Design review of a minibinder against bacterial ketosteroid isomerase

The target is bacterial ketosteroid isomerase.

Target sequence: MSEHSNAPETERAPADAVRRYYRLVDDGDVGGLIQLFEPTAEYHRPGYDKLTGHDELERFYREERVIESGRHTIRGLVTADREVAVQGEFRGILRDGRKASVEFADFFTVTPAGRFSRRKTFFYTPLV

Starting binder sequence: MRRREEEELEEAIEFLREMIRMLRKEAEKARERGDEEGEEMVEELIQMAIRILRKLKKAAEEE

Structure prediction before any mutation:
Amino acid sequence: MSEHSNAPETERAPADAVRRYYRLVDDGDVGGLIQLFEPTAEYHRPGYDKLTGHDELERFYREERVIESGRHTIRGLVTADREVAVQGEFRGILRDGRKASVEFADFFTVTPAGRFSRRKTFFYTPLV
Amino acid sequence: MRRREEEELEEAIEFLREMIRMLRKEAEKARERGDEEGEEMVEELIQMAIRILRKLKKAAEEE
Repeated sequence: MSEHSNAPETERAPADAVRRYYRLVDDGDVGGLIQLFEPTAEYHRPGYDKLTGHDELERFYREERVIESGRHTIRGLVTADREVAVQGEFRGILRDGRKASVEFADFFTVTPAGRFSRRKTFFYTPLV
Repeated sequence: MRRREEEELEEAIEFLREMIRMLRKEAEKARERGDEEGEEMVEELIQMAIRILRKLKKAAEEE
């Protein structure tokens, strides 16, 4: 009577939320992507103090983020329980007009409600 | 259990192993340049990746 699934239905939802996040951020839909975060969510990435809550996140995505436009490509995505690990590549244009290409690691913790309680990002140093 | 699910689990395990390897190199780079905050941030990510890897390995052993 064993279940064959290694990932309960609720664990697939974390991966779906993360994929939706990248679509929304690539589309520039800040209002939409903010609703993927819990009101108390934390986001930490290099170059910024930890951002907490919707007001700080909205300010970051609308005003402080140096990216003008671009596309996230997921190279790999793995979930276990309610944690999601992503390895990917971002290619885009910065607000000052420069092109950017960077590999990244991104970790999300997803609540049972399907929203992010935590996101941590790191950008890999370019290889020569 | 389906063969595809076993293959997907093994692929996920290998993905995390490679990710951990890459993150450890980033921690070394941060240490070499004296970037304590950067090193700490990467070490936290390494620990998160290790936790996920352990869960996946346990699931693979139960198969």

All structures and binding outcomes described here are computed predictions, not measurements.

The first round makes the replacement Met41→Arg in the binder's second helix, and predicted binding moves downward. Methionine lies against the target's His44, Arg45, Pro46 and Phe122, whereas arginine finds no lasting partner. A positive charge probably sits poorly among these rings and beside the target's own arginine. The starting sequence remains the working design.

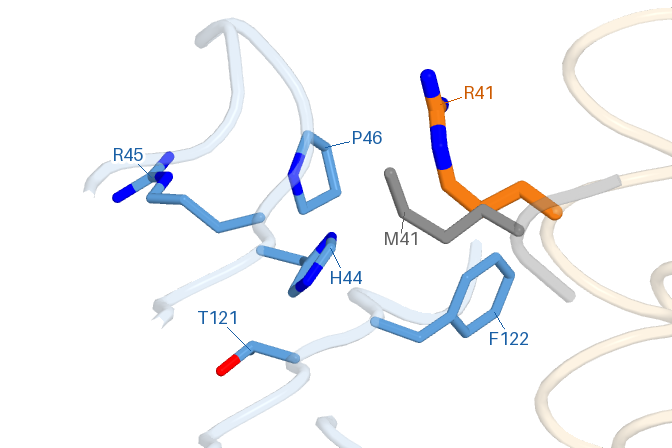
Met41→Arg, with the old side chain in gray, the new one in orange, and target residues His44, Arg45, Pro46, Thr121 and Phe122 in blue. These views use one predicted model apiece and draw its polar contacts as dashes; the discussion ignores those that don't recur across predictions.

Round two tries Met22→Lys in the first helix, and our calculations indicate that it favors complex formation. Lysine keeps methionine's contacts with the target's Gln87 and Tyr124 and adds a salt bridge to its Glu103. The likely advantage is that lysine's hydrocarbon stem stands in for methionine while its charged tip reaches an acid. Lys22 enters the working design.

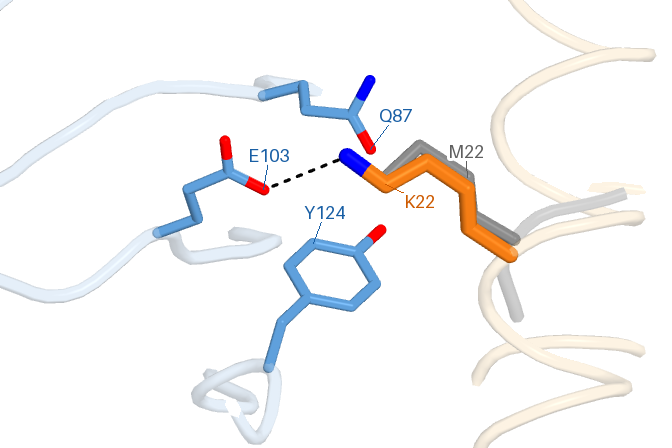
Met22→Lys, shown with target residues Gln87, Glu103 and Tyr124.

The Arg4→Glu variant of round three is expected to keep about the affinity of the working design. The position lies in a loop near the binder's amino terminus, and neither side chain engages the target steadily, which may be why reversing the charge matters so little. Arg4 stays.

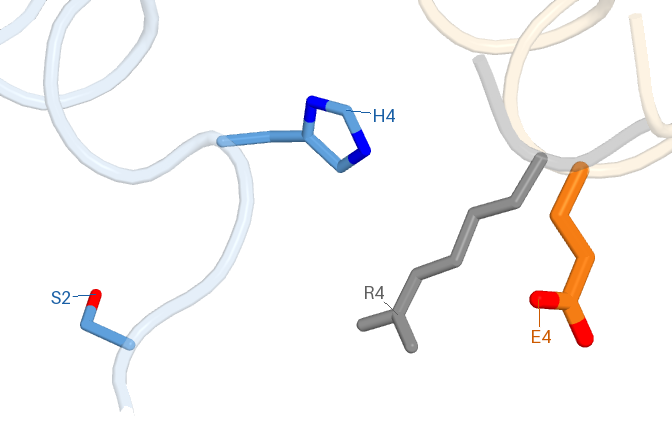
Arg4→Glu, shown with target residues Ser2 and His4.

Round four brings Arg51→Leu to the second helix, and predicted binding falls steeply. Arginine forms a salt bridge with the target's Glu83, although it also lies near the like charge of the target's Arg118. With leucine, the binder has no reliable placement. Losing the charge pair may cost more than relieving the repulsion gains, and Arg51 is retained.

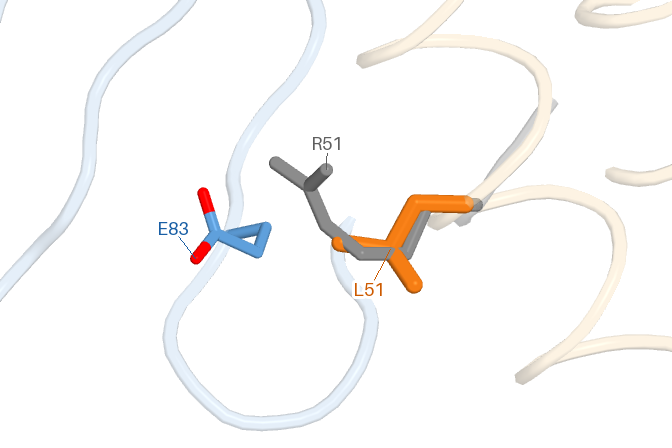
Arg51→Leu, shown with target residue Glu83.

In round five, the calculations indicate that Leu45→Asp strongly disfavors complex formation. Leucine, in the second helix, rests against the target's Phe107, Lys120 and Phe122, and the aspartate variant yields no trustworthy complex. Burying a short, charged side chain against aromatic rings probably strips it of water at a cost the nearby lysine cannot repay. Leu45 stays.

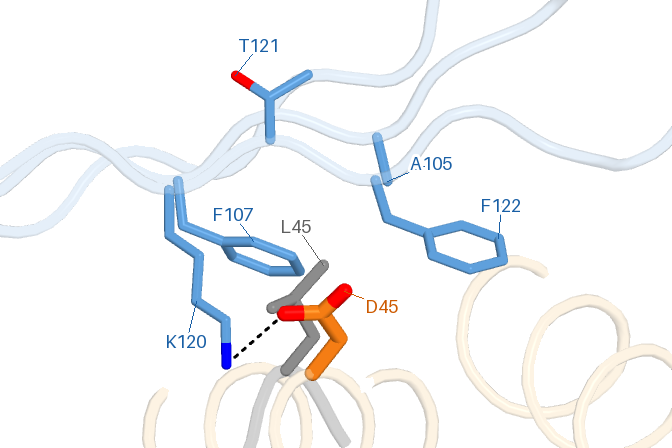
Leu45→Asp, with target residues including Phe107, Lys120 and Phe122.

The Met41→Val variant of round six is predicted to lose affinity. In the working design, methionine touches the target's His44, Arg45 and Pro46, while valine reaches only Pro46. Nonpolar character alone therefore seems insufficient, since a short, branched side chain cannot span this patch. The replacement is set aside.

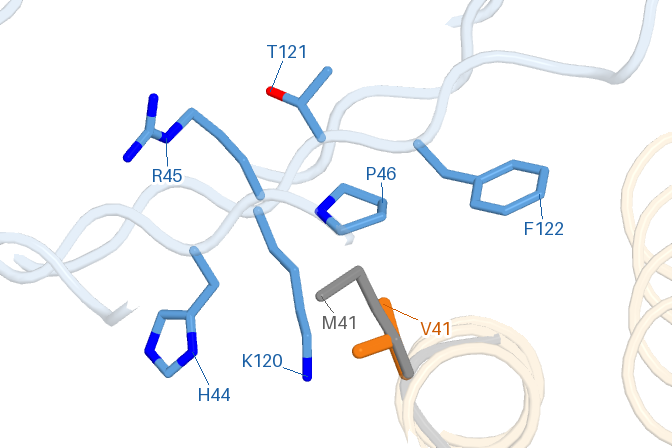
Met41→Val, with target residues including His44, Arg45 and Pro46.

Round seven puts Met19→Glu in the first helix, and the direction of predicted binding is sharply downward. Methionine covers Ala85, Gln87 and Phe107 on the target's strands, but with glutamate the binder cannot be placed with confidence. The two side chains are of similar length, so the probable trouble is a charge in a sheltered, largely nonpolar site. Met19 is kept.

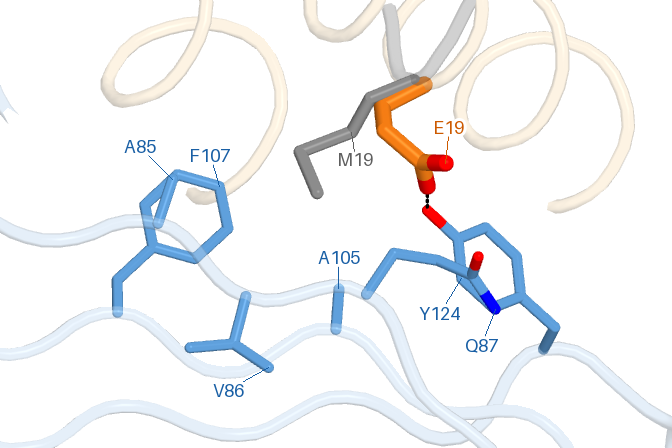
Met19→Glu, with target residues including Ala85, Gln87 and Phe107.

For round eight, our calculations show Leu16→Lys weighing heavily against complex formation. This first-helix leucine meets the target's Val78 in a simple hydrophobic contact, and no dependable arrangement emerges with lysine. Unlike position 22, this site presumably offers the amino group no acidic partner to offset its burial. Leu16 remains.

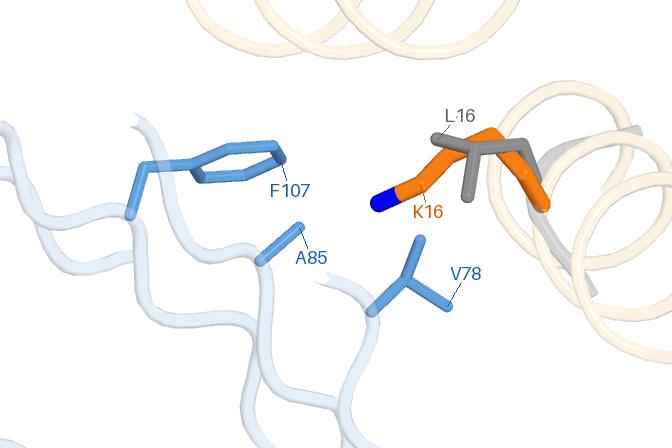
Leu16→Lys, shown with target residues Val78, Ala85 and Phe107.

Round nine's Glu26→Lys variant is expected to lose a great deal of affinity. From the first helix, glutamate leans on the target's Phe122, Tyr124 and Thr125 and hydrogen bonds to both the backbone and the side chain of that threonine. The variant's position on the target is uncertain. Lysine is longer, oppositely charged and unable to accept hydrogen bonds, any of which could make it a poor fit. Glu26 stays.

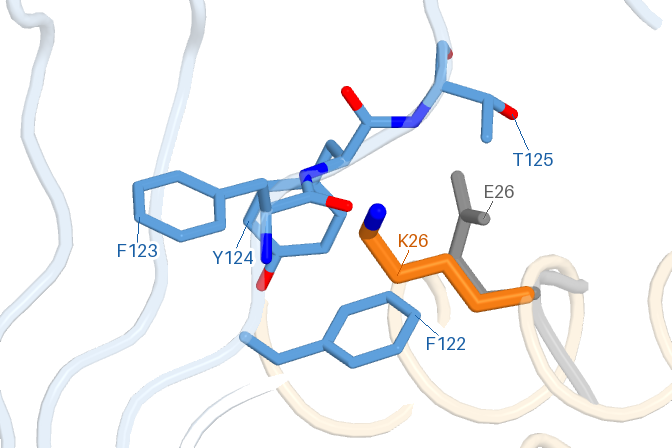
Glu26→Lys, with the variant laid onto the earlier design's pose beside target residues Phe122, Phe123, Tyr124 and Thr125.

Round ten makes Ala49→Lys in the second helix, and modelled binding drops sharply. Alanine's methyl group sits against the target's Phe107, and the lysine variant settles into no convincing complex. There is probably little room here for a long, charged side chain, although this round cannot separate size from charge. Ala49 is retained.

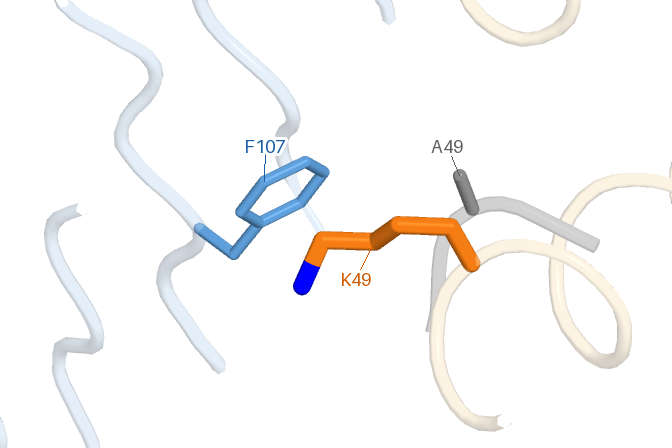
Ala49→Lys, shown with target residue Phe107.

In round eleven, the calculations indicate that Phe15→Asn strongly disfavors the complex. The phenylalanine ring extends from the first helix over the target's Gly76, Val78 and Gln87, while asparagine leaves the binding mode unresolved. Glycine exposes a flat stretch of strand that a ring can cover, and a small polar amide probably cannot do the same. Phe15 stays.

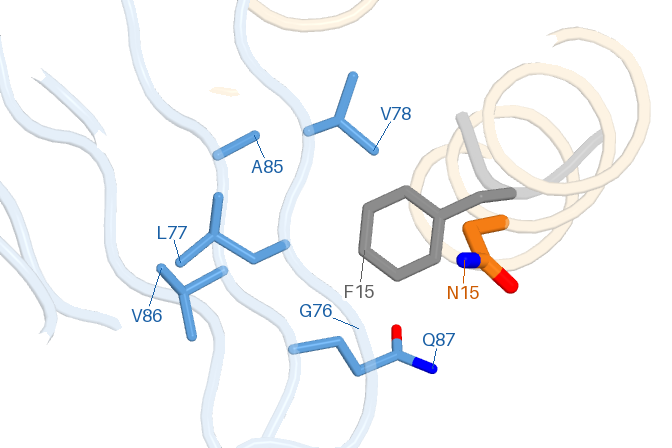
Phe15→Asn, with target residues including Gly76, Val78 and Gln87.

The Phe15→Gln variant of round twelve is predicted to bind far more weakly than the working design. The ring over the target's Gly76, Val78 and Gln87 is again removed, and again no reliable placement results. Extra length does not rescue an amide, which suggests that the site needs a broad nonpolar face. The replacement is dropped.

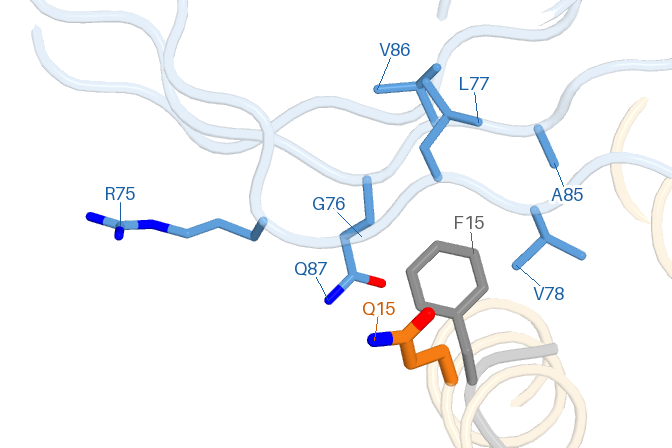
Phe15→Gln, with target residues including Gly76, Leu77, Val78 and Gln87.

Round thirteen tests Phe15→Tyr, and predicted binding heads steeply downward. Tyrosine preserves the contacts with the target's Gly76, Val78 and Gln87 and adds a hydrogen bond to the Gly76 backbone, so the contacts do not explain the result. The hydroxyl may be costly to bury or may disturb the ring's seating. Phenylalanine is kept.

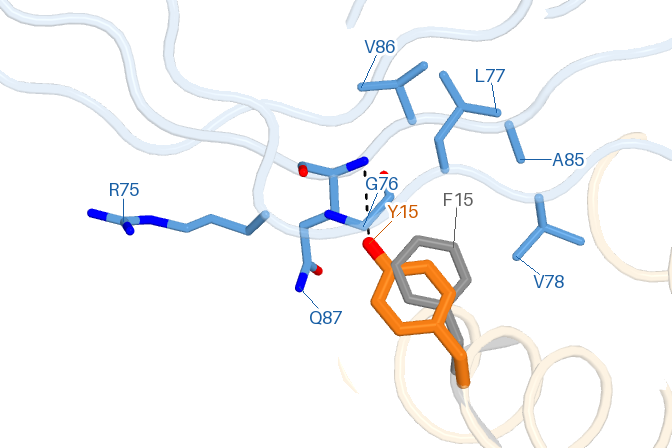
Phe15→Tyr, with target residues including Arg75, Gly76, Val78 and Gln87.

In round fourteen, our calculations indicate that Glu5→Arg favors complex formation. Glutamate, at the start of the first helix, has no stable contact with the target, whereas arginine forms a salt bridge with the target's Glu11. A long, positive side chain appears to recruit an acid outside the main interface. Arg5 joins Lys22 in the working design.

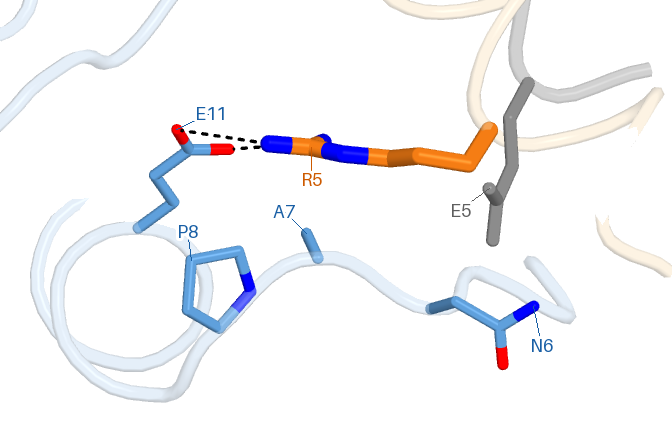
Glu5→Arg, shown with target residues Asn6, Ala7, Pro8 and Glu11.

Round fifteen tests Met41→Tyr, and predicted binding moves upward. Tyrosine retains methionine's contacts with the target's His44, Arg45 and Pro46, extends to its Lys120, Thr121 and Phe122, and hydrogen bonds to the backbones of His44 and Thr121. Elsewhere, the binder's Lys22 loses touch with the target's Gln87. A large, neutral ring with a polar tip seems to span this patch as neither short valine nor charged arginine can. Tyr41 is carried forward.

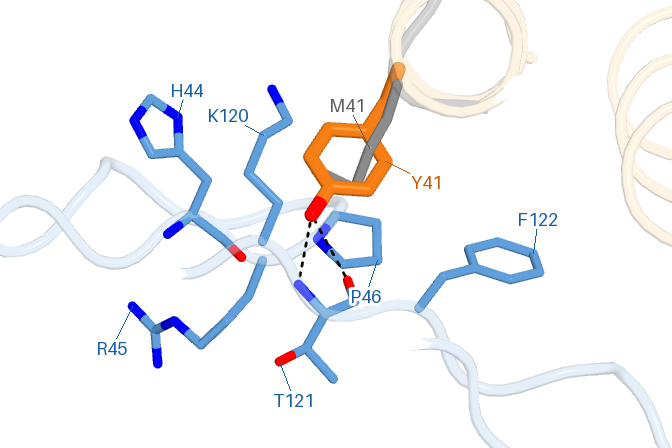
Met41→Tyr, with target residues including His44, Pro46, Thr121 and Phe122.

The Met19→Leu variant of round sixteen is expected to roughly match the working design in affinity. Leucine holds the target's Gln87 and Phe107 but gives up Ala85 and Ala105. Meanwhile, the binder's Lys22 gains a hydrogen bond to target Gln87, and its Glu26 loses its backbone hydrogen bond and close fit with target Thr125. Set beside the glutamate result, this suggests that nonpolar character matters more than exact shape at position 19. Met19 stays.

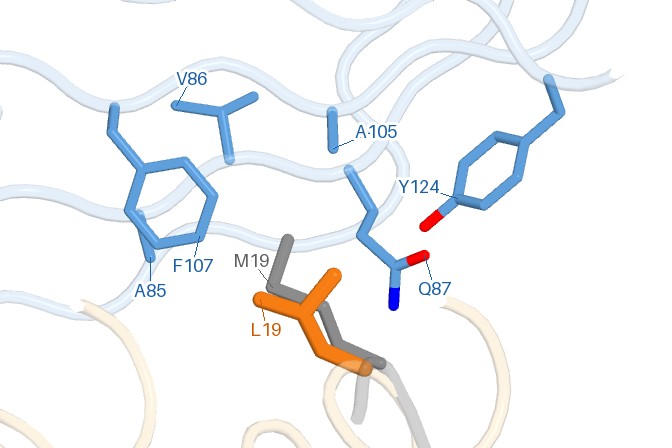
Met19→Leu, with target residues including Ala85, Gln87, Ala105 and Phe107.

Round seventeen repeats Arg4→Glu on the current working design, and the calculations find it about neutral toward complex formation. Arginine still has no steady partner, while glutamate now hydrogen bonds to the target's Asn6. Such a bond from a loop may be worth little more than the bonds to water it replaces. Arg4 is kept.

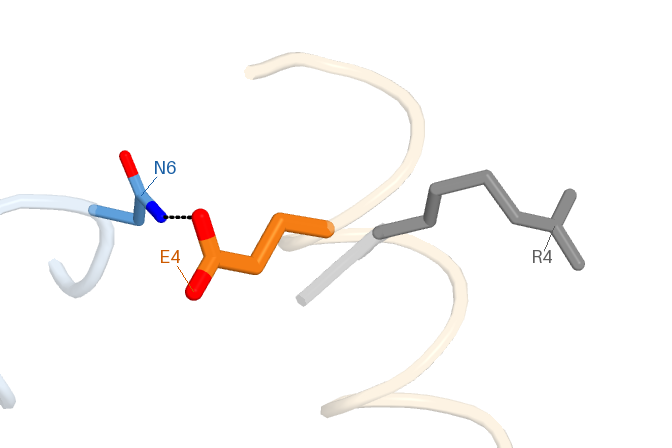
Arg4→Glu, shown with target residue Asn6.

Round eighteen makes Glu26→Gln, and predicted binding stays roughly level. Glutamine remains against the target's Phe122 and Tyr124 but loses the contact and hydrogen bonds with Thr125. Neither those bonds nor the negative charge appears essential, so the earlier loss with lysine more likely reflects its positive charge or length. Glu26 remains.

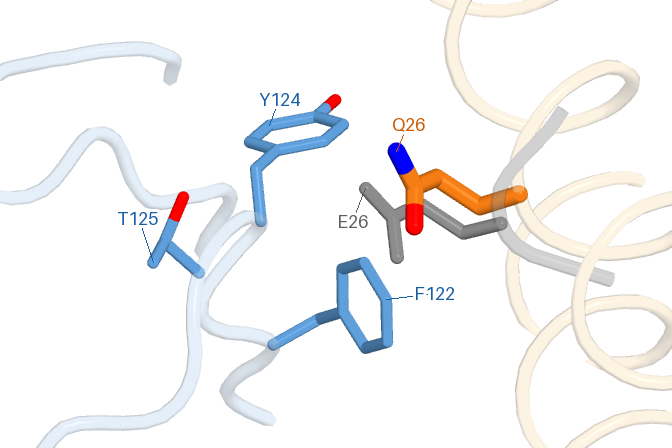
Glu26→Gln, shown with target residues Phe122, Tyr124 and Thr125.

The Lys55→His variant of round nineteen is predicted to keep about the same affinity. Near the end of the second helix, histidine still touches the target's Ala80 and Asp81 but lacks lysine's salt bridge to Asp81. Far away, the binder's Arg5 gains contact with target Asn6, and its Glu8 with target Ser5 and the Asn6 backbone. Either the bridge contributes little or these gains offset its loss. Lys55 stays.

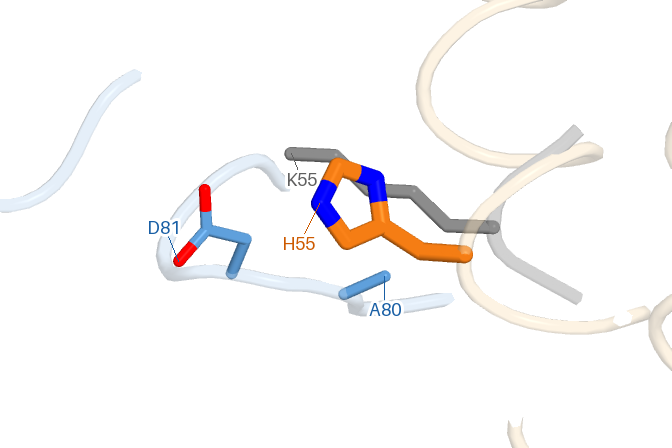
Lys55→His, shown with target residues Ala80 and Asp81.

The best design overall carries Glu5→Arg, Met22→Lys and Met41→Tyr. Its predicted binding is far better than that of the starting design, and its interface is modelled with confidence.

Final binder sequence: MRRRREEELEEAIEFLREMIRKLRKEAEKARERGDEEGEEYVEELIQMAIRILRKLKKAAEEE

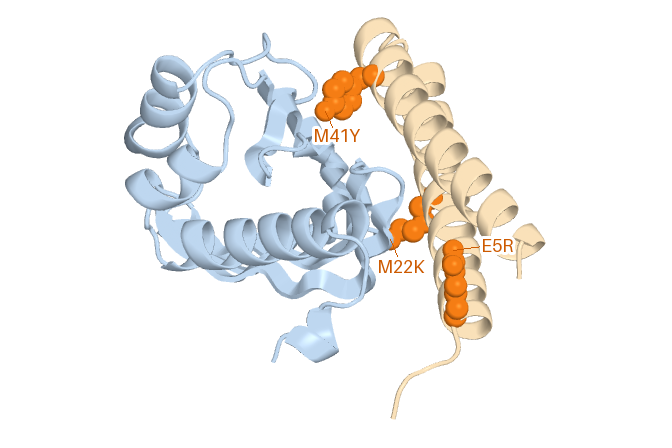
The whole final complex, with the target in pale blue, the binder in pale orange and the side chains that differ from the start as orange spheres.

For this target, the predictions favor a binder that lays a nonpolar face across the strands bearing Val78, Phe107 and Phe122. On the binder, that means phenylalanine at 15, leucine at 16 and 45, methionine or leucine at 19, and alanine at 49. At binder position 41 they favor tyrosine, which reaches the target backbone at both His44 and Thr121.

Around that core, the predictions favor positive binder side chains near target acids: Lys22 by Glu103 and Arg5 by Glu11. They also strongly prefer arginine to leucine at binder position 51, though its bridge to target Glu83 is absent from the final model and the reason remains uncertain. The binder has some freedom elsewhere, with glutamate or glutamine at 26, lysine or histidine at 55, and arginine or glutamate at 4.

The predictions argue against charged side chains in the binder's nonpolar core, lysine at 26, a short or charged residue at 41, and an amide or even an added hydroxyl at 15. They reward a new polar contact at some sites but not at others, so an extra hydrogen bond alone is a poor reason to keep a replacement.